# Reading an antibody interface on an AraC-type DNA-binding protein

The starting design is an antibody Fv set against a largely helical site on an AraC-type DNA-binding protein from Chitinophagaceae, possibly just one domain of it.

Target: MDRVFQFTIDNFRDPISLPQVAEIACMSVPAFCNYFKRSTKKTYIDFLNEIRIGCACNLLLETQQTVLDICYESGYNTMANFHKQFLKVKGRTPLQYRKAFE

Starting design: VH: EVQLVESGGGLVQPGRSLRLSCAASGFDFSKKIMHWARQVPGKGLEWVSGIGSKGGSAEYADSVKGRFAMSRDNAKNSLYLEMNSLRTEDTALYYCAKQTGGSGGFDFEVLDVWGQGTTVTVSS VL: DIQMTQSPSSLSASVGDRVTITCRASQSIFIFLSWYQQKPGKAPKLLINSASFLQSGVPPWFSGSGSGTDFTLTISSLQPEDFATYYCQQTQGLSFTFGQGTKVEIK

Numbering runs sequentially along each chain, not by an antibody scheme. Binder residues are marked heavy or light, and all others are the target's. The structures and binding effects described here may be plausible, but they are computed, not measured.

Heavy Phe106 and Phe108, with light Ile31 and Phe53, cover a mostly nonpolar surface formed by Phe5, Ile9, Ile51, Gly54 and Cys55. Light CDR3 hydrogen-bonds to Val89 and Lys90, heavy CDR2 meets the target's C-terminal end, and heavy Lys32 forms a salt bridge with Glu62. Each new design is built from, and compared with, the best so far: the incumbent.

## Heavy Phe108Tyr/light Phe53Leu

Does this pair leave predicted affinity intact?

Result: No, it drops. Heavy Tyr108 keeps Gly54 but loses Cys55, while the smaller light Leu53 keeps Ile9 but loses Phe5 and Ile51. Thinner nonpolar coverage is the likely cost, though either mutation could be responsible.

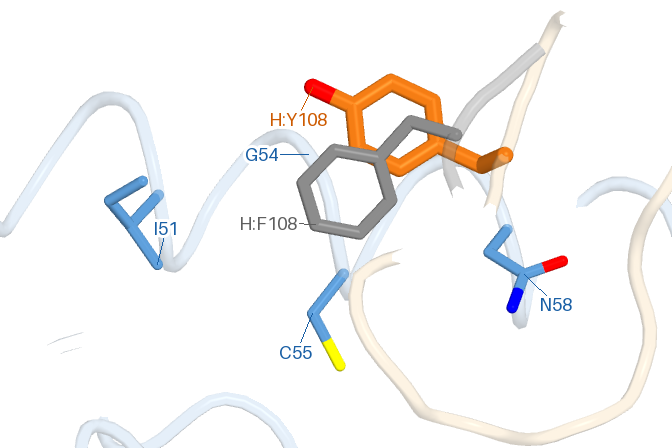
Heavy Phe108Tyr near Gly54 and Cys55, with the old side chain gray, the new one orange and target residues blue. Here and below, any dashes link polar atoms that lie close in one sampled model; a bond that most other predictions lack is treated as absent in the text.

## Heavy Gly52Arg

Would this design lose its modelled grip?

Result: Yes, its predicted grip loosens greatly. Heavy Gly52 only grazes Phe101 and Glu102, and with arginine there the complex cannot be placed reliably. This CDR2 position probably lacks room for a long side chain.

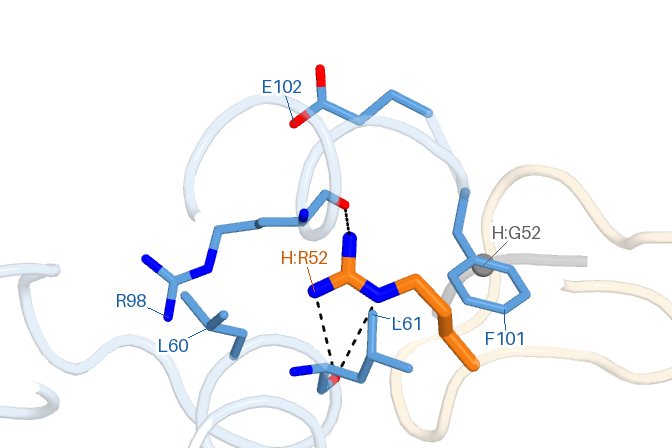
Heavy Gly52Arg with target Leu61, Phe101 and Glu102.

## Heavy Gly105Lys

How does predicted affinity change?

Result: It holds about steady, and the incumbent stays. The glycine brushes Arg13 and Asn58, the lysine only Arg13, and heavy Ser53 loses its backbone bond to Phe101. The added charge finds no partner and apparently matters little.

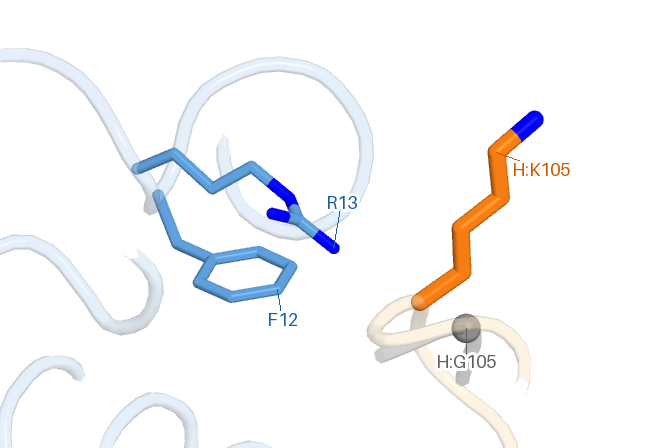
Heavy Gly105Lys with target Phe12 and Arg13.

## Light Phe30Lys

Is this mutation bad news for predicted binding?

Result: No, neither good nor bad, so it is not kept. The lysine stays against Glu50 but gives up the ring's contact with Val89, while heavy Phe108 gains Ile51. A positive charge near a glutamate may offset the lost packing, although no salt bridge appears.

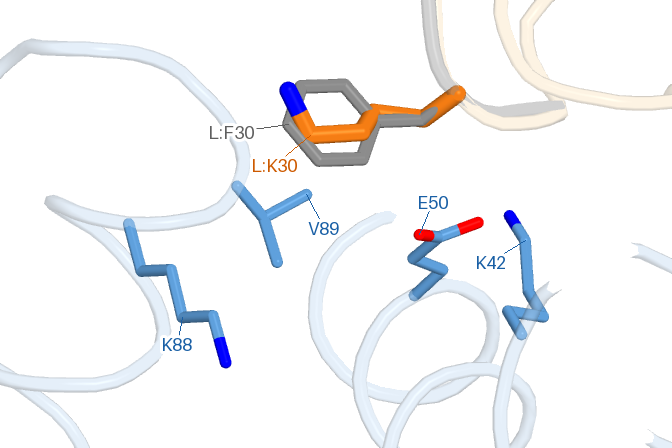
Light Phe30Lys with target Glu50, Lys88 and Val89.

## Heavy Glu59Val/light Ile31Ser

In the model, does this pair tighten or loosen the complex?

Result: Neither, and the incumbent stands. Heavy Val59 rests on Phe101, where the glutamate only skimmed Ala100. Light Ser31 trades packing against Glu50 and Ile51 for hydrogen bonds to Lys42 and Glu50. Light Phe32 leaves Gly54 and light Ser67 leaves Thr40, so gains and losses may cancel.

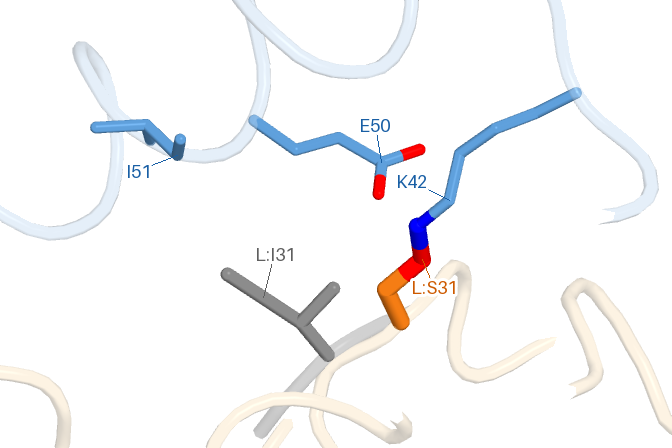
Light Ile31Ser with target Lys42, Glu50 and Ile51.

## Heavy Gly55Arg/Gly101Val

Is predicted affinity left intact by this pair?

Result: It actually increases, making this design the incumbent. Both glycines had only marginal contact. Heavy Arg55 now lies along Glu102, forming a salt bridge and a backbone hydrogen bond, and heavy Val101 leans on Asn58 and Glu62. Charge pairing and added packing could each outweigh the lost bond from heavy Ser53 to Phe101.

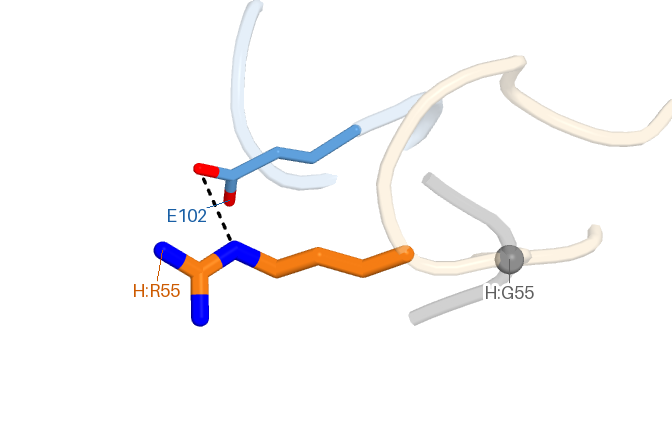
Heavy Gly55Arg with target Glu102.

## Heavy Phe108His/light Gly93Lys

Would these mutations cost the design its predicted grip?

Result: Yes, it loosens sharply. Heavy His108 abandons Ile51, Gly54 and Cys55 to hydrogen-bond with Asn58 and Glu62. Light position 93 has no lasting contact before or after, but neighboring light Leu94 loses Arg92, Tyr97 and Ala100. Two packed regions suffer, so neither mutation can be singled out.

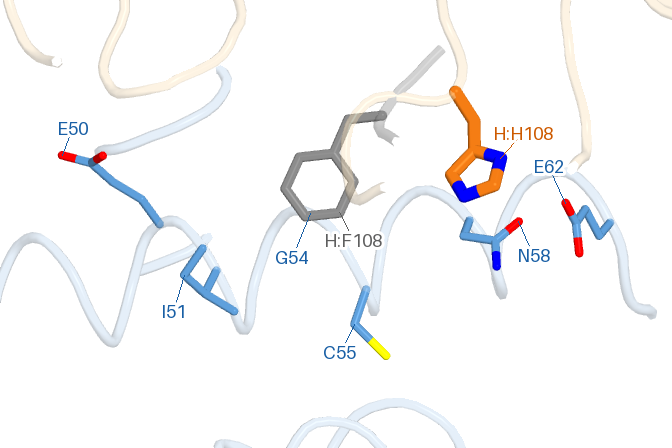
Heavy Phe108His with target Ile51, Gly54, Cys55, Asn58 and Glu62.

## Light Ile31His

What happens to predicted affinity?

Result: It falls. Histidine gains a hydrogen bond to Glu50 but loses the isoleucine's contacts with Phe47 and Ile51. Light Phe32 also leaves Gly54, and light Leu94 leaves Tyr97. Since serine was tolerated here in a paired design, the ring's bulk or shape may matter more than its polarity.

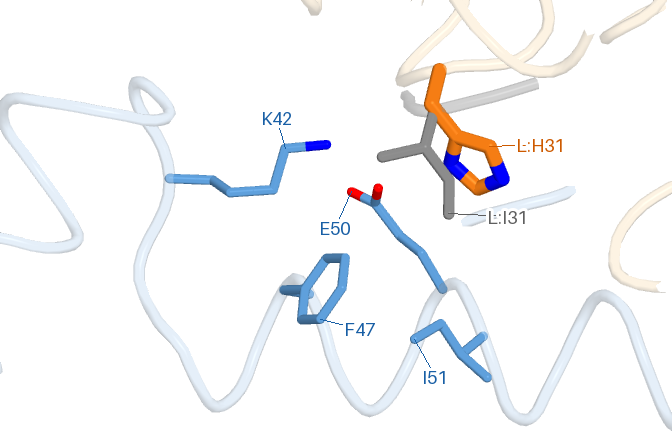
Light Ile31His with target Phe47, Glu50 and Ile51.

## Heavy Phe106Ile/Phe108Gln

Is this pair bad news for modelled binding?

Result: Yes, predicted binding weakens. Heavy Ile106 still reaches Ile9, but heavy Gln108 finds no stable partner in place of Ile51, Gly54 and Cys55. Heavy Asp107 and Glu109 gain contacts with Asn58 and Leu61, respectively. Uncovering the nonpolar patch is a plausible cause, though the mutations are not separated.

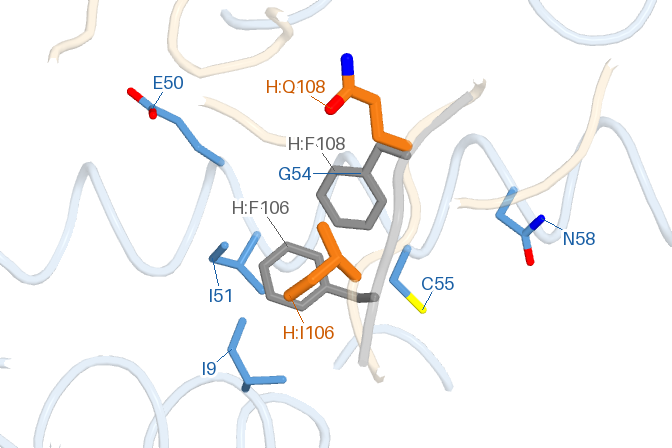
Heavy Phe106Ile/Phe108Gln with target Ile9, Ile51, Gly54 and Cys55.

## Heavy Phe106Gly

Does the modelled complex tighten or loosen?

Result: It loosens drastically. The ring that rested against Ile9 is gone, and no dependable binding arrangement emerges. Glycine removes a hydrophobic anchor and makes CDR3 more flexible, either of which could explain the loss.

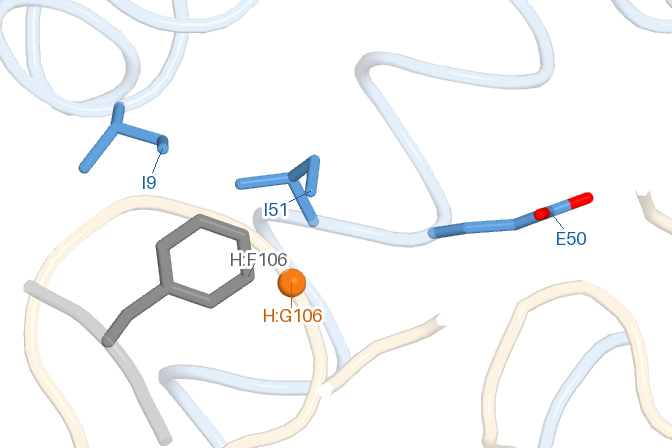
Heavy Phe106Gly, overlaid on the incumbent's pose, with target Ile9 and Ile51.

## Light Ile31Val/Phe32Lys

Does predicted affinity survive this pair intact?

Result: No, it plunges, and the docking becomes uncertain. Light Ile31 had covered Phe47, Glu50 and Ile51, and light Phe32 had covered Gly54, Val89 and Lys90. Replacing a ring with a positive charge beside Lys90 looks harsher than shortening isoleucine, but neither is tested alone.

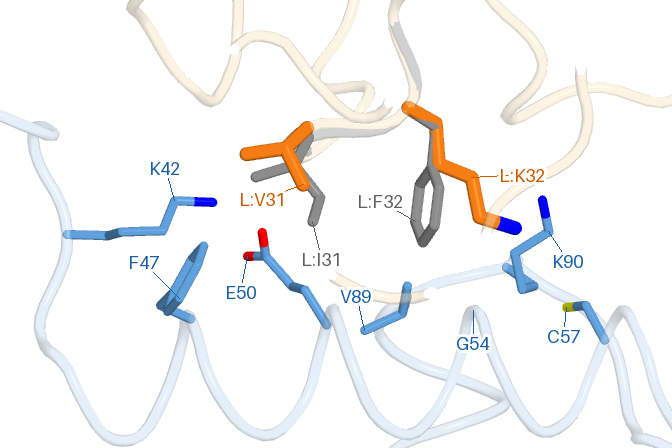
Light Ile31Val/Phe32Lys, overlaid on the incumbent's pose, with target Glu50, Gly54, Val89 and Lys90.

## Light Gln92Phe

Would this design lose its grip in the model?

Result: Yes, its predicted grip is far weaker, with no trustworthy pose. Light Gln92 bonds to the Val89 backbone through its side chain and to Lys90 through its own backbone. Phenylalanine cannot make the first bond, and its bulk may disturb the second.

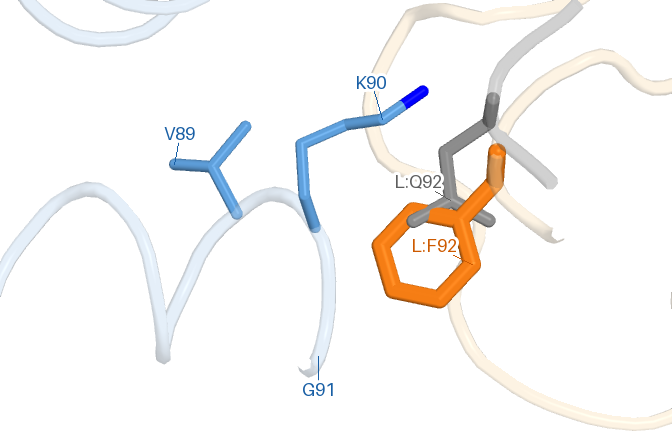
Light Gln92Phe with target Val89, Lys90 and Gly91.

## Heavy Gly52Trp/Phe108Ser

Describe the change in predicted affinity.

Result: It falls steeply, and the model settles on no reliable complex. Tryptophan adds bulk near Phe101 and Glu102, where arginine also fared badly, while serine removes the ring covering Ile51, Gly54 and Cys55. Either might be enough.

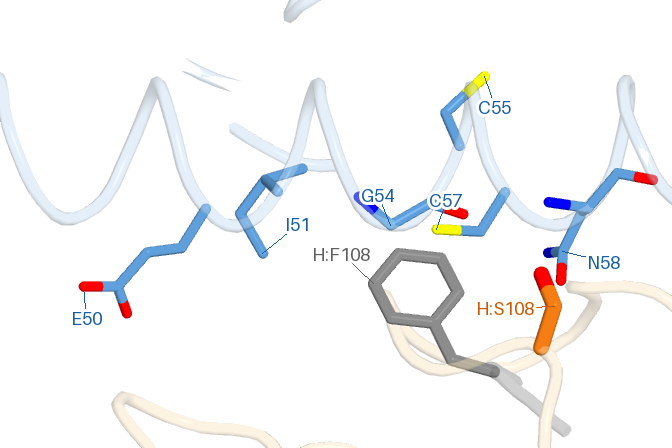
Heavy Phe108Ser, overlaid on the incumbent's pose, with target Ile51, Gly54 and Cys55.

## Heavy Ser53Asp

Is this mutation bad news for predicted binding?

Result: Yes, it weakens. Both residues only brush Phe101 and Glu102, and light Phe96 even gains Phe101, so the contacts do not explain the drop. Repulsion between the aspartate and Glu102 is one possibility.

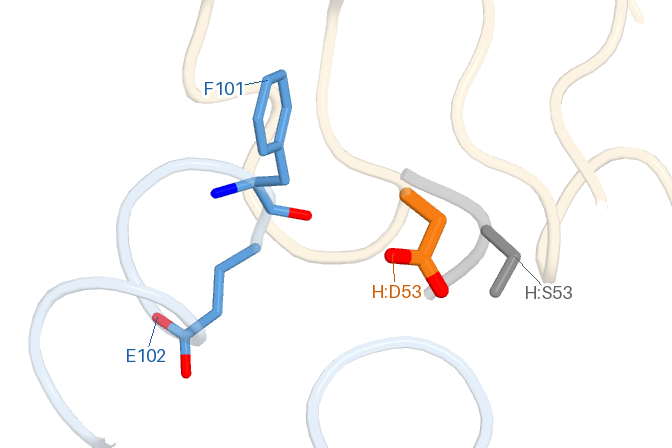
Heavy Ser53Asp with target Phe101 and Glu102.

## Heavy Glu109Ile

In the model, does this mutation tighten or loosen the complex?

Result: It tightens the complex, and this design becomes the incumbent. The glutamate, already without its initial salt bridge to Lys90, was hydrogen-bonded to Tyr97. Isoleucine only grazes Leu61 and Tyr97, while light Phe96 gains Phe101. These modest changes explain little, but removing a poorly paired charge from nonpolar surroundings may help.

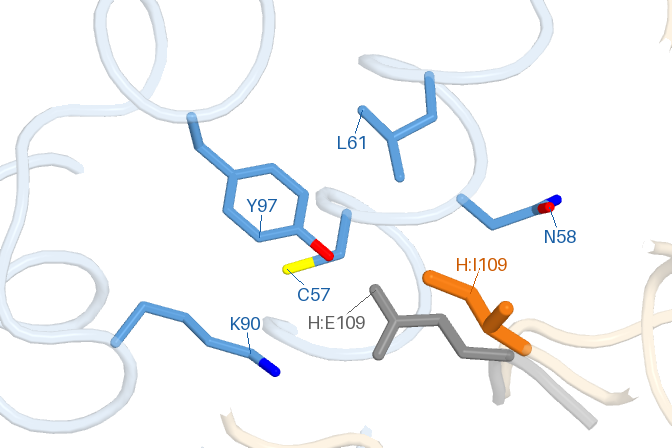
Heavy Glu109Ile with target Leu61, Lys90 and Tyr97.

## Heavy Thr100Gly/light Ser52Val

Does this pair leave predicted affinity intact?

Result: Affinity is actually predicted to rise, giving a new incumbent. Light Val52 sits against Phe5, which serine scarcely reached, a sensible nonpolar match. Heavy position 100 makes no lasting contact either way, but heavy Asp107 replaces heavy Val101 against Asn58. Glycine may let the loop resettle, so both mutations could contribute.

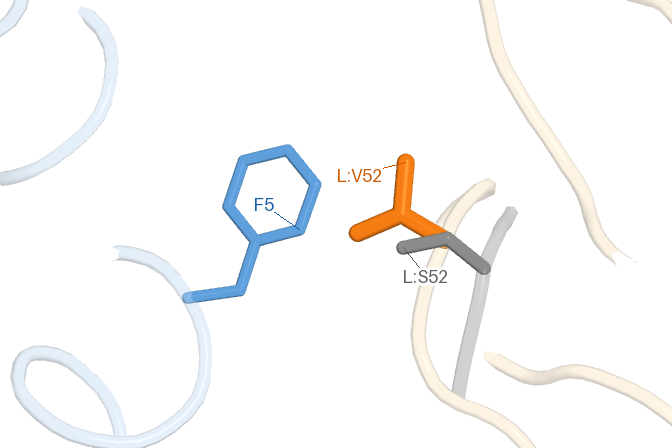
Light Ser52Val with target Phe5.

## Heavy Ser53Val

Would this design lose its predicted grip?

Result: No, its grip stays about the same, and the incumbent remains. Valine, like serine, skims Phe101 and Glu102, and it also brushes Leu61. Heavy Ile33 gains contact with Glu62, while heavy Lys54, Gln99 and Asp107 lose Gln64, Glu62 and Asn58, respectively. Tolerance of a neutral residue fits the idea that aspartate's charge was the problem.

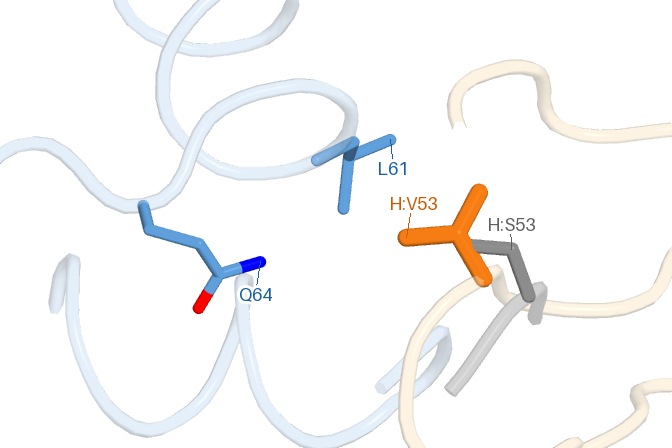
Heavy Ser53Val with target Leu61 and Gln64.

## Heavy Lys31Asn/Ile33Arg

How does predicted affinity respond?

Result: It falls. Heavy position 31 remains at the fringe of Glu62, though without its positive charge. Heavy Arg33 keeps Phe101 but loses Leu61. Heavy Ser57 and Glu59 come away from Phe101, and heavy Gln99 from Glu62. Arginine may fit this nonpolar spot poorly, but its effect is not isolated.

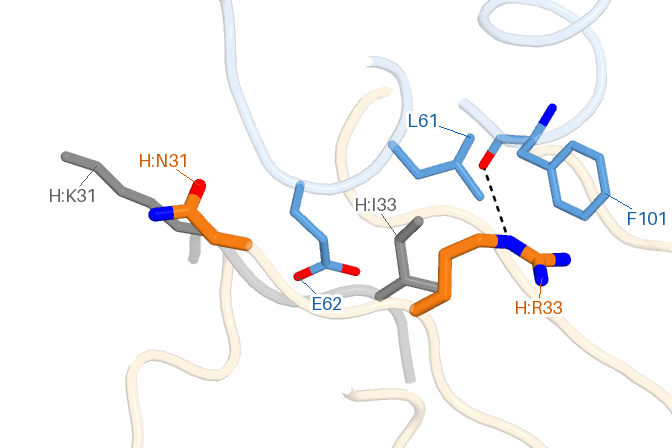
Heavy Lys31Asn/Ile33Arg with target Leu61, Glu62 and Phe101.

## The final design

The best design carries heavy Gly55Arg/Thr100Gly/Gly101Val/Glu109Ile and light Ser52Val. It is predicted to bind far better than the start, with a confidently modelled interface in which heavy Ile109 now nestles against Cys57, Asn58 and Leu61.

Final design: VH: EVQLVESGGGLVQPGRSLRLSCAASGFDFSKKIMHWARQVPGKGLEWVSGIGSKRGSAEYADSVKGRFAMSRDNAKNSLYLEMNSLRTEDTALYYCAKQGVGSGGFDFIVLDVWGQGTTVTVSS VL: DIQMTQSPSSLSASVGDRVTITCRASQSIFIFLSWYQQKPGKAPKLLINSAVFLQSGVPPWFSGSGSGTDFTLTISSLQPEDFATYYCQQTQGLSFTFGQGTKVEIK

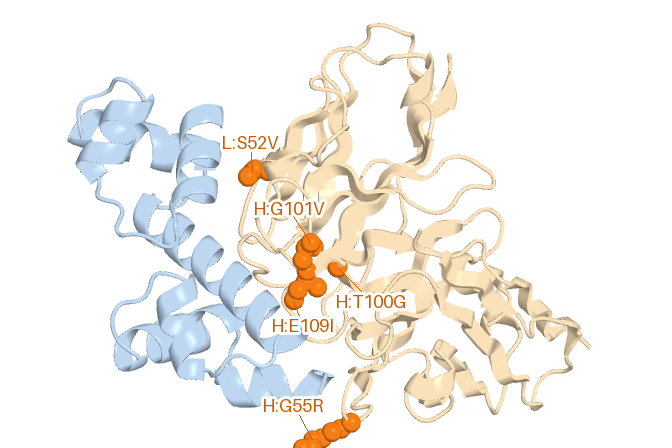
The final complex, with the target pale blue, the binder pale orange and side chains that differ from the start as orange spheres.

## What this target wants

The predictions favor nonpolar cover across target Phe5, Ile9, Ile51, Gly54 and Val89. Phenylalanines at heavy 106 and 108 and light 32 and 53 supply it, with light Ile31 and Val52 alongside. Among these rings, only heavy Phe106 is tested alone, although every design replacing heavy Phe108 fares worse. Around Leu61 and Phe101, aliphatic residues at heavy 33 and 109 and light 94 appear well suited.

Polar groups are favored where they have a definite partner: light Gln92 with the Val89 backbone, heavy Lys32 with Glu62, and heavy Arg55 with Glu102. The predictions argue against bulk at heavy 52, negative charge at heavy 53, histidine at light 31 and an aromatic ring at light 92. They also discourage giving up central nonpolar packing just to gain a hydrogen bond.